# A minibinder against a Verrucomicrobiae 8-oxo-dGTP diphosphatase

The starting design is a 68-residue, mostly helical minibinder set against the strands and loops on one face of 8-oxo-dGTP diphosphatase from Verrucomicrobiae. All structures and outcomes here are computed, and none is measured in an experiment.

Target sequence: MPSPPSTSMPVIVVCAVLLDPTDRFLAVQRPEGRSLEGFWEFPGGKIEPGESPEAALRRELKEELDLDPTHLGEFSPLAPVVHAYDFATIQLVPFLVPCRQRPSLTLLEHADHRWIAVEEADRIAWAPADLPVLEELGRVL

Starting design: MRFRLFTKEQYGEDYGELFDIAQEMIEKLEETGDLEAVLAEAIERYPEYAKHLRVHLKSAYNRLKAQQ

Predicted starting complex, target first:
């Protein structure tokens, strides 16, 4: 049987695995008043029409965290994740972004942030779509 | 089956130099099955991408093991 017909396409979301020199990555906490309030996630956001995934991620990092893209290492995509929430099906496209040092940040949208090792990830509550990214990081970091 | 780091269908474009380097190293990994030797070569030849290559080669290796 073919896949059920759908009039909606998945929402494409990019995110960053920002790694410092010790392989700790940046986790950010979703703000109050949004879906999955208080859950933690990798920073990122939706692709806009006409944007490449990498351009979208650079824009989102500037908008959300005031990150200067000239201080970031080369982006490389990790395996995408498809996740069905009640409110939308998303395709999450994570990028590995090594940094030579932790960049300066300003939290413009998120409630909190934390630099964590993958072994510490179970100490906070993650948005479900981000969990497969963490699983892969546990296998490769 | 070939392991692919990225495909046009997934991202709408090929990514340049890093994709080519990673694909080269993954092909060597497929041929030899020797993760540590391929990692050592990759890091020596491309130190500017060492962290990227470590992650991508380990990912490819884990997929190869899962196919056995």
């Amino acid at each position: 049987m073919p896949s059920p017909p759908s009039t909606s396409m998945p929402v494409i979301v990019v995110c960053a695995v920002l790694l410092d020199p010790t392989d700790r990555f940046l986790a950010v906490q979703r703000p109050e008043g949004r879906s999955l309030e208080g859950f933690w996630e990798f920073p990122g956001g939706k692709i806009e029409p006409g944007e490449s995934p990498e351009a979208a991620l650079r824009r989102e990092l500037k908008e959300e965290l005031d990150l200067d893209p000239t201080h970031l290492g080369e982006f490389s995509p990790l395996a995408p994740v498809v996740h069905a929430y009640d409110f939308a099906t998303i395709q999450l496209v994570p990028f590995l972004v090594p940094c030579r040092q932790r960049p300066s940040l300003t939290l413009l949208e998120h409630a909190d942030h934390r630099w964590i090792a993958v072994e510490e990830a179970d100490r906070i509550a993650w948005a479900p779509a981000d969990l497969p990214v963490l699983e892969e990081l546990g296998r490769v970091l | 089956m070939r392991f692919r780091l990225f495909t046009k269908e997934q991202y709408g474009e090929d990514y340049g130099e890093l994709f080519d380097i990673a694909q080269e190293m993954i092909e060597k990994l497929e041929e030899t099955g020797d993760l540590e030797a391929v990692l050592a070569e990759a890091i020596e030849r491309y130190p500017e991408y060492a962290k990227h290559l470590r992650v991508h080669l380990k990912s490819a290796y884990n997929r190869l093991k899962a196919q056995q």

The binder's Phe6, Tyr11, Tyr15 and Phe19 gather around the target's loop residue Pro77. Helix 4 of the binder supplies the rest of the interface: Lys51 pairs with target Asp23, Val55 rests on target Leu96 and Val140, and His52, His56, Ser59 and Asn62 donate or accept hydrogen bonds.

All mutations are in the binder. Each mutant is built on the running best, initially the starting design, and compared with it.

## Y11F

The calculation strongly favors Y11F. In helix 1, Tyr11 lies against target Pro77 and Val93, whereas Phe11 keeps only Val93. Losing the hydroxyl plausibly suits this nonpolar surface, although the contacts alone do not explain so large a gain. This mutant becomes the running best.

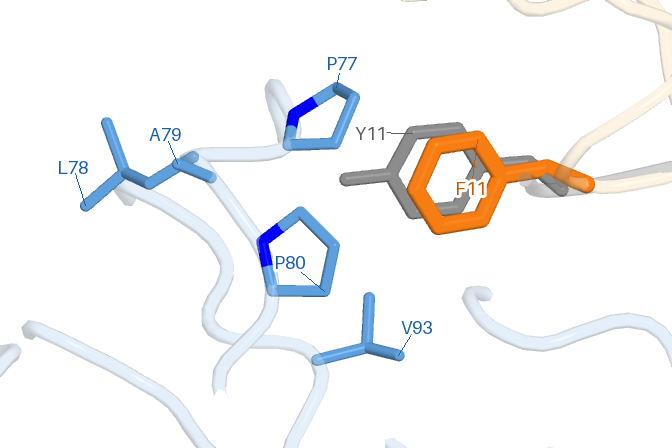
Y11F near target Pro77 and Val93, with the old side chain in gray, the new one in orange and target residues in blue. Here and below, any dashes link polar atoms that lie close in one sampled model; a bond that most other predictions lack is treated as absent in the text.

## K51L

K51L is disfavored. Lys51, in helix 4, forms a salt bridge with target Asp23 and a hydrogen bond to the backbone of target Asp20. Leucine makes neither, keeping just the packing on target Leu19 and Pro98. The binder's Arg54 takes over the salt bridge, apparently without making up the loss in this design, so Lys51 stays.

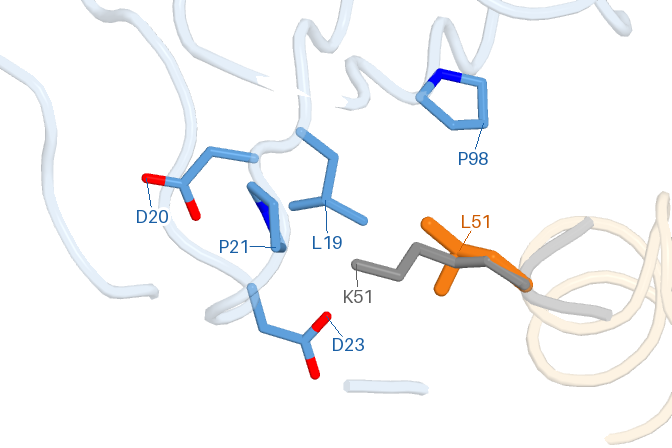
K51L beside target Leu19, Asp20, Asp23 and Pro98.

## F6L+N62A

F6L+N62A is strongly disfavored by the calculation. The loop residue Phe6 covers target Pro77, but leucine only grazes target Pro80. In helix 4, alanine cannot reproduce Asn62's hydrogen bond to the backbone of target Arg139. Either loss could be responsible, and neither mutation is kept.

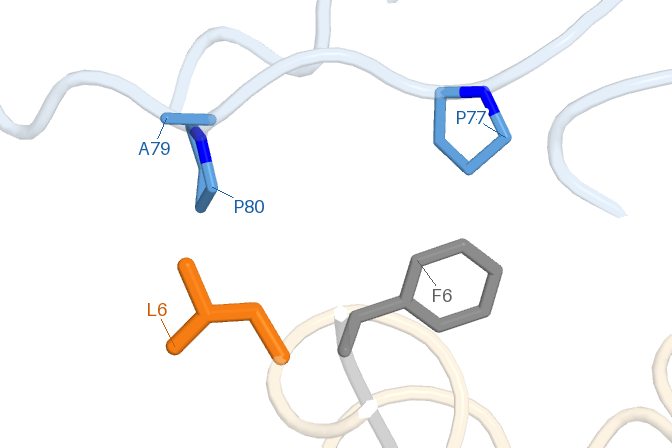
F6L near target Pro77, Ala79 and Pro80.

## R4L+L5F+F6P+H52N

The calculation favors R4L+L5F+F6P+H52N. In the N-terminal loop, Leu4 brushes target Pro77 where arginine had no stable contact, Phe5 settles on that proline more fully than leucine did, and Pro6 touches both it and target Pro80. Such ring-to-ring packing buries nonpolar surface.

In helix 4, Asn52 preserves histidine's hydrogen bond to the target's Glu74 backbone and adds one to target Ser76. Elsewhere, binder Gln10 bonds to target Gln91, and binder Glu13 to the backbone of target Glu54, despite their like charges. The credit cannot be divided, and all four mutations enter the running best.

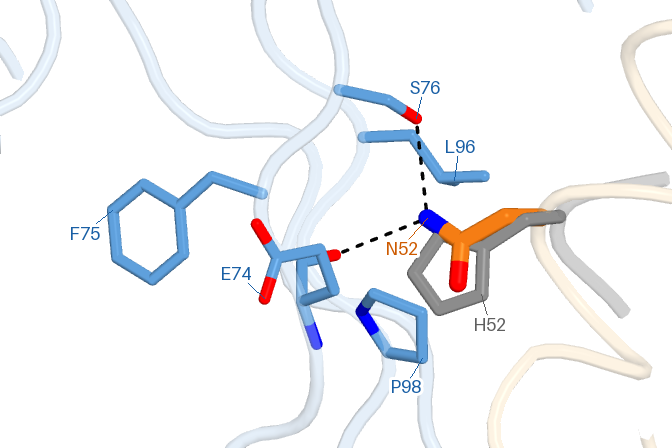
H52N among target Glu74, Ser76, Leu96 and Pro98.

## N62L

N62L comes out disfavored. Leucine leans on target Arg139 but has no polar group to bond with its backbone as Asn62 does. The binder shifts, and distant contacts go too, including binder Phe11 with target Ile12. The hydrogen bond may help fix the orientation of helix 4, and Asn62 is retained.

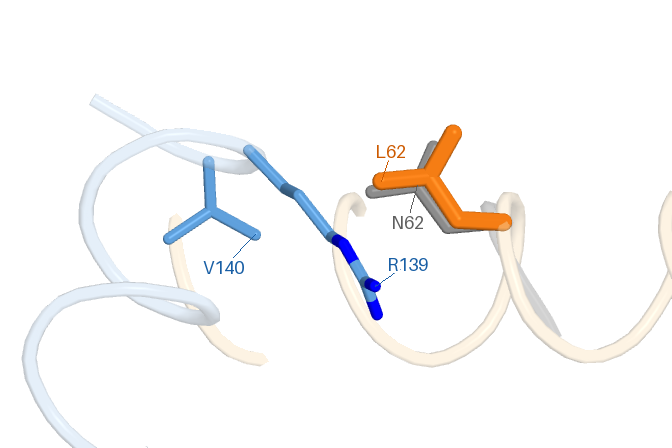
N62L next to target Arg139 and Val140.

## F5Y+E13A+Y15F+S59V

F5Y+E13A+Y15F+S59V is disfavored by the calculation. In the binder's loops, Tyr5 moves from target Pro77 to Leu78 and Ala79, Ala13 gives up the bond to the target's Glu54 backbone, and Phe15 adds packing on target Phe95. In helix 4, Val59 replaces serine's hydrogen bond to target Glu136 with nonpolar contact. The extra packing seems not to repay the lost bonds, and the set is dropped.

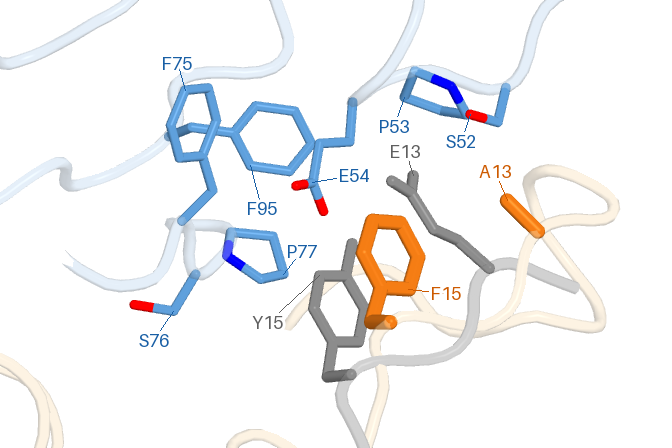
E13A and Y15F with target Pro53, Glu54, Pro77 and Phe95.

## Y15W

The calculation strongly disfavors Y15W. Tyr15 sits in a loop against target Pro77, and with tryptophan there the binder has no reliably predicted placement. The larger ring may not fit, but there are no trustworthy contacts to confirm this. Tyr15 stays.

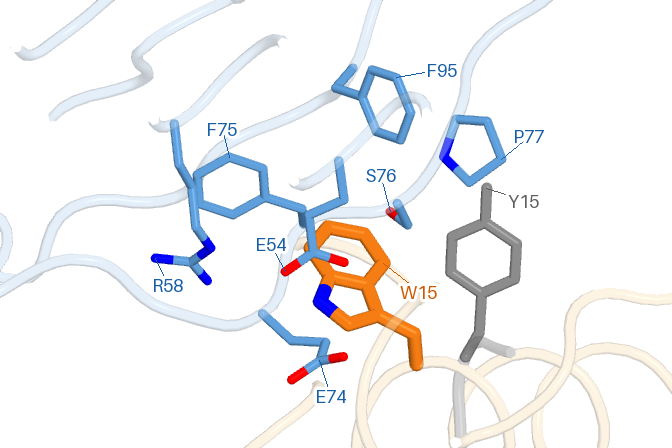
Y15W laid onto the running best's pose, near target Phe75, Pro77 and Phe95.

## Q10H+F11V+K51T+K58M

Q10H+F11V+K51T+K58M is heavily disfavored. In helix 1, His10 loses the hydrogen bond to target Gln91, and Val11 hardly reaches target Pro53, where phenylalanine packs on both it and Ile12. In helix 4, Thr51 keeps target Pro98 but lets go of Leu19 and Asp23, while Met58 rests on target Val140 as lysine does. The binder shifts, perhaps because the shorter side chains at 11 and 51 leave it poorly supported. Nothing is carried forward.

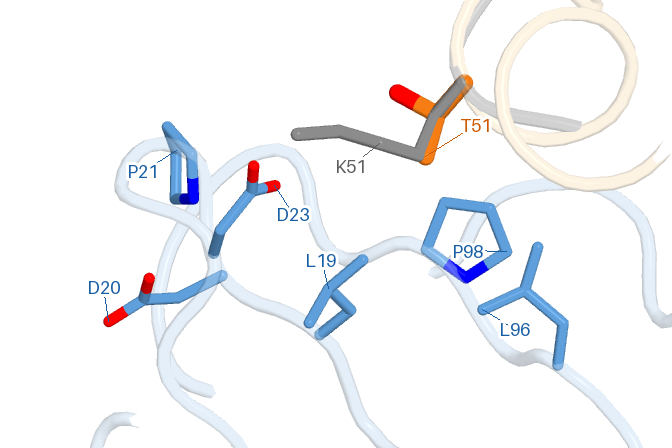
K51T near target Leu19, Asp23 and Pro98.

## T7L+F11M

The calculation disfavors T7L+F11M, both in helix 1. Thr7 fits against target Val93, which leucine only skims. Met11 holds target Pro53 but not Ile12, and binder Glu13 loses its bond to the target's Glu54 backbone. A flexible methionine may fill this patch less well than a flat ring, though the leucine could also be the cause. Both are discarded.

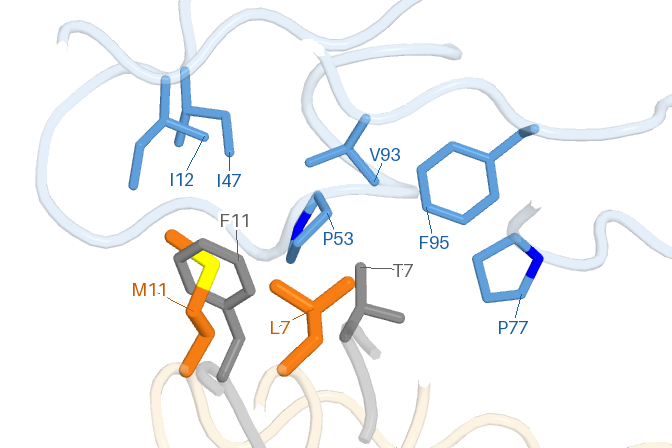
F11M and T7L near target Ile12, Pro53 and Val93.

## S59Y+N62Y

S59Y+N62Y is strongly disfavored. These helix 4 tyrosines remove the hydrogen bonds to target Glu136 and the target's Arg139 backbone. Tyr59 packs on target Ala79 and Glu136, while Tyr62 makes little contact. The binder shifts and its Gln10 parts from target Gln91. This edge of the site appears to suit small polar groups, and the running best is unchanged.

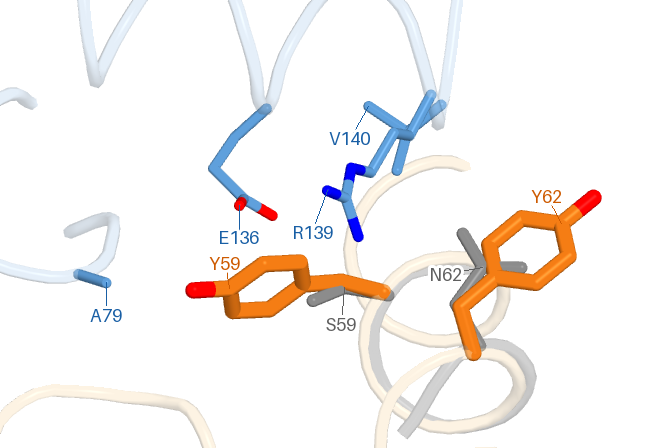
S59Y and N62Y facing target Ala79, Glu136 and Arg139.

## F3Y+K51L

F3Y+K51L is favored by the calculation. Position 3, in the N-terminal loop, has no lasting target contact as either residue. In helix 4, Leu51 keeps target Leu19 and Pro98 and also reaches Leu96, while binder Arg54 again takes over the salt bridge to target Asp23.

The earlier K51L mutant lacked the Leu96 contact and gave up a bond to target Asp20 that Lys51 no longer makes here. The changed surroundings may therefore explain the reversal, but a contribution from Tyr3 cannot be excluded. Both mutations join the running best.

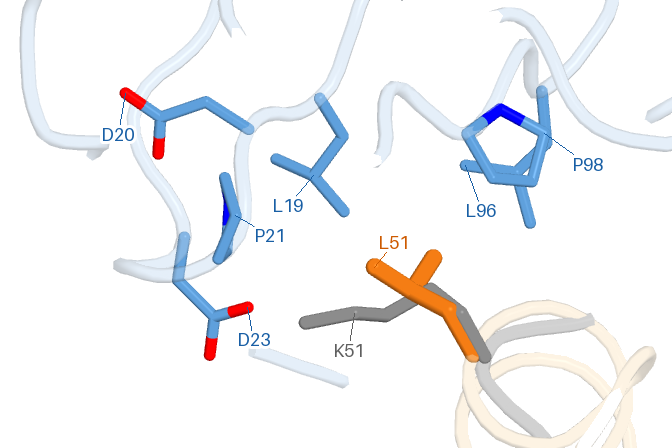
K51L with target Leu19, Asp23, Leu96 and Pro98.

## E13Q+L18M+H56R+K58F

The calculation weighs heavily against E13Q+L18M+H56R+K58F. In the running best, loop residue Glu13 bonds to the target's Glu54 backbone, Leu18 in helix 2 touches target Glu74, and His56 and Lys58 in helix 4 meet target Ser76 and Val140. The mutant finds no dependable binding position, so its contacts cannot identify the cause. It is set aside.

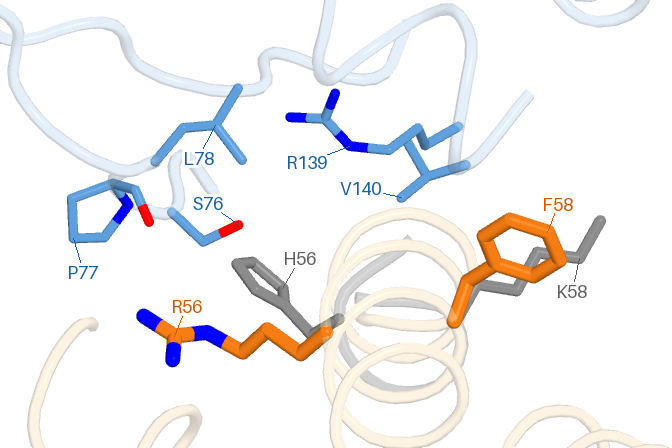
H56R and K58F laid onto the running best's pose, near target Ser76, Arg139 and Val140.

## P6E+F11R

P6E+F11R is strongly disfavored. Loop residue Pro6 rests on target Leu78 and Pro80, and Phe11 in helix 1 on target Ile12, Pro53 and Val93. Neither replacement keeps a stable contact, probably because charged groups are costly to bury against nonpolar surfaces. Binder Tyr3 moves onto target Pro77 and Pro80 without rescuing the mutant, which is dropped.

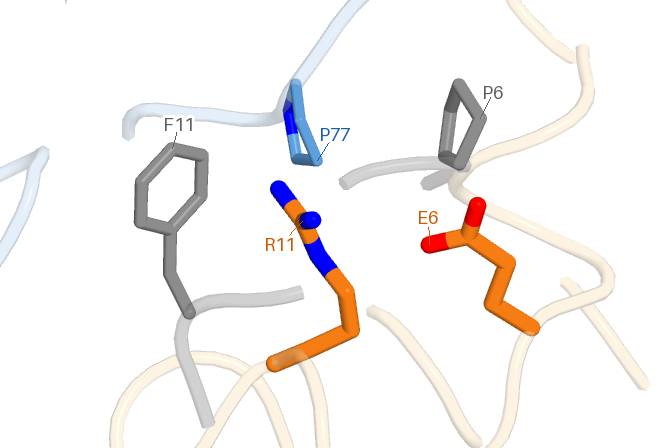
F11R and P6E near target Pro77, with the old binder laid onto the new pose.

## T7S+F11Y

T7S+F11Y is disfavored by the calculation. Without threonine's methyl group, Ser7 in helix 1 leaves target Pro80 and Val93. Tyr11 trades phenylalanine's partners for target Pro77 and Phe95 and a hydrogen bond to target Glu54. The binder shifts, taking its Phe5 off target Ser76 and Pro77. This agrees with the earlier preference for phenylalanine at 11, though Ser7 may share the cost. Neither is kept.

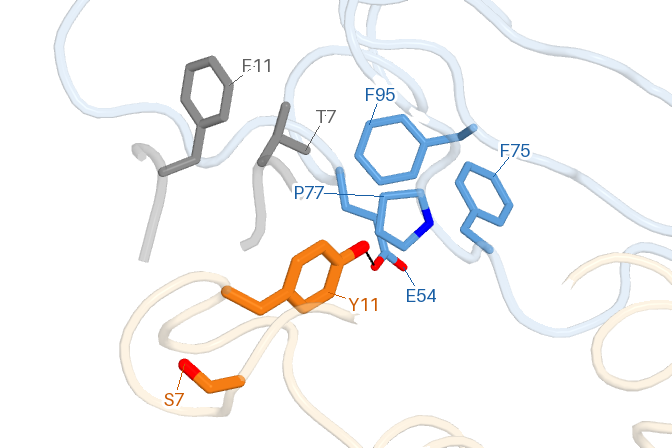
F11Y and T7S near target Glu54, Pro77 and Phe95, with the old binder laid onto the new pose.

## F5A+P6M+Y15M+R54K

The calculation strongly disfavors F5A+P6M+Y15M+R54K. In the loops, Ala5 touches target Ala79 instead of Ser76 and Pro77, Met6 retains target Pro80 but not Leu78, and Met15 disengages from target Pro77 and Phe95. Lys54 in helix 4 preserves the salt bridge to target Asp23, so the loss of the rings is the likelier cause. The running best stands.

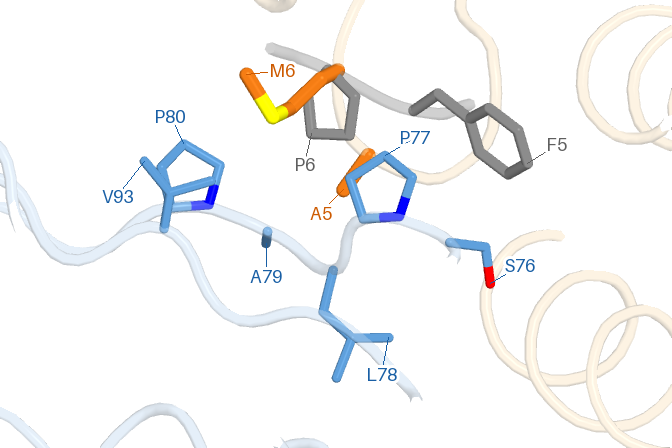
P6M and F5A along the target loop from Ser76 to Pro80.

## F5Y+Y15D+Y49L+R54V

F5Y+Y15D+Y49L+R54V is also strongly disfavored, and the complex cannot be modelled with confidence. The mutations alter the loop residues covering target Pro77 (Phe5 and Tyr15) and Glu74 (Tyr49), and remove the helix 4 charge that pairs with target Asp23. Aspartate seems a poor match for the nonpolar surface under position 15, but no single cause is isolated. All four are discarded.

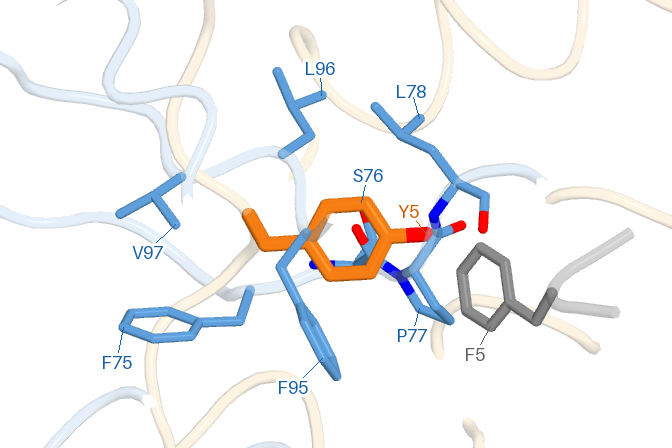
F5Y laid onto the running best's pose, near target Ser76, Pro77 and Leu78.

## F5L+H56I

The calculation is strongly against F5L+H56I. In the N-terminal loop, Leu5 loses phenylalanine's hold on target Ser76 and Pro77. In helix 4, Ile56 cannot hydrogen-bond to target Ser76 as histidine does, and scarcely meets it. The binder shifts, plausibly because this target loop is released from both sides. Phe5 and His56 remain.

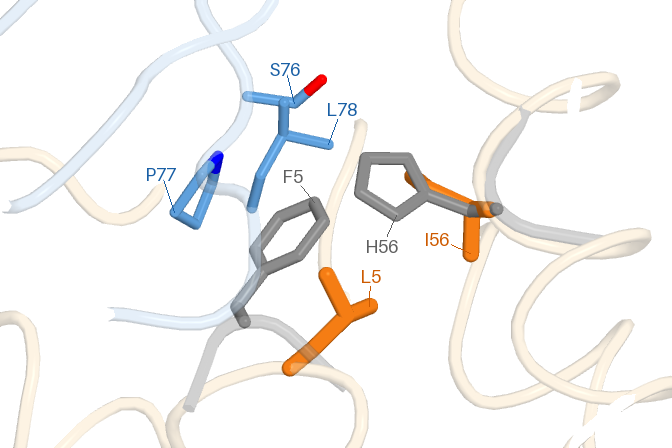
F5L and H56I around target Ser76, Pro77 and Leu78.

## Q10S

Q10S is disfavored. Gln10 extends from helix 1 to hydrogen-bond with target Gln91, whereas serine makes no persistent contact. Serine is polar too, so the problem is probably its shorter reach. Gln10 is kept.

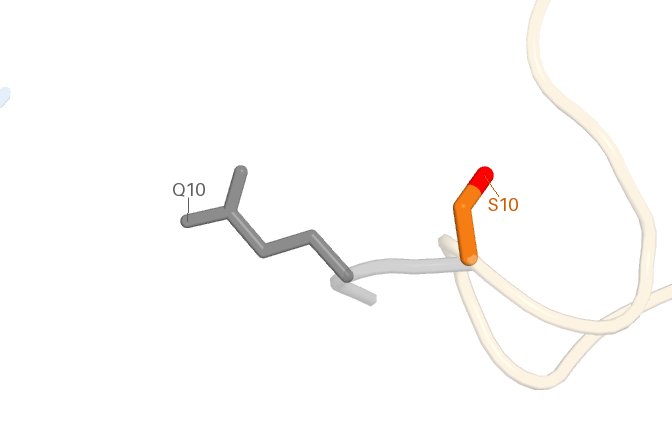
Q10S with the old binder laid onto the new pose and no target residue close enough to be drawn.

## The final design

The best design overall is the F3Y+K51L mutant, which carries F3Y+R4L+L5F+F6P+Y11F+K51L+H52N relative to the start. The calculation strongly favors it over the starting design, and its interface is predicted with confidence.

Final sequence: MRYLFPTKEQFGEDYGELFDIAQEMIEKLEETGDLEAVLAEAIERYPEYALNLRVHLKSAYNRLKAQQ

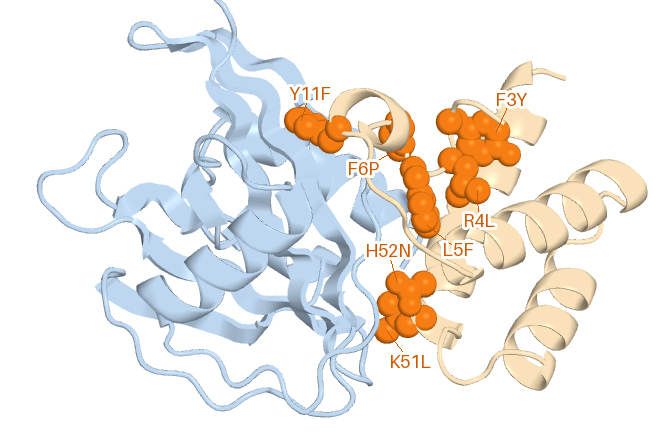
The whole final complex, with the target in pale blue, the binder in pale orange and side chains that differ from the start as orange spheres.

## What this target wants from a binder

The predictions favor rings on the target's nonpolar surface: binder Phe5 and Tyr15 on Pro77, Pro6 on Leu78 and Pro80, and Phe11 on Ile12, Pro53 and Val93, with Thr7 alongside. Along helix 4, they favor aliphatic Leu51 and Val55 against target Leu96, with Arg54 countering target Asp23. The preference for Leu51 depends on the rest of the design.

Around this packing, the predictions favor polar side chains of suitable length. Binder Gln10 pairs with target Gln91, Asn52 and His56 with target Ser76, and Ser59 with target Glu136, while Glu13 and Asn62 bond to the target backbone at Glu54 and Arg139.

The calculation argues against charges at binder positions 6, 11 and 15, smaller side chains at 5, 10 and 11, tryptophan at 15, and nonpolar or bulky replacements at 56, 59 and 62. Only the preferences at 10, 11, 15 and 62 have support from single mutations, and the others are inferred from combinations.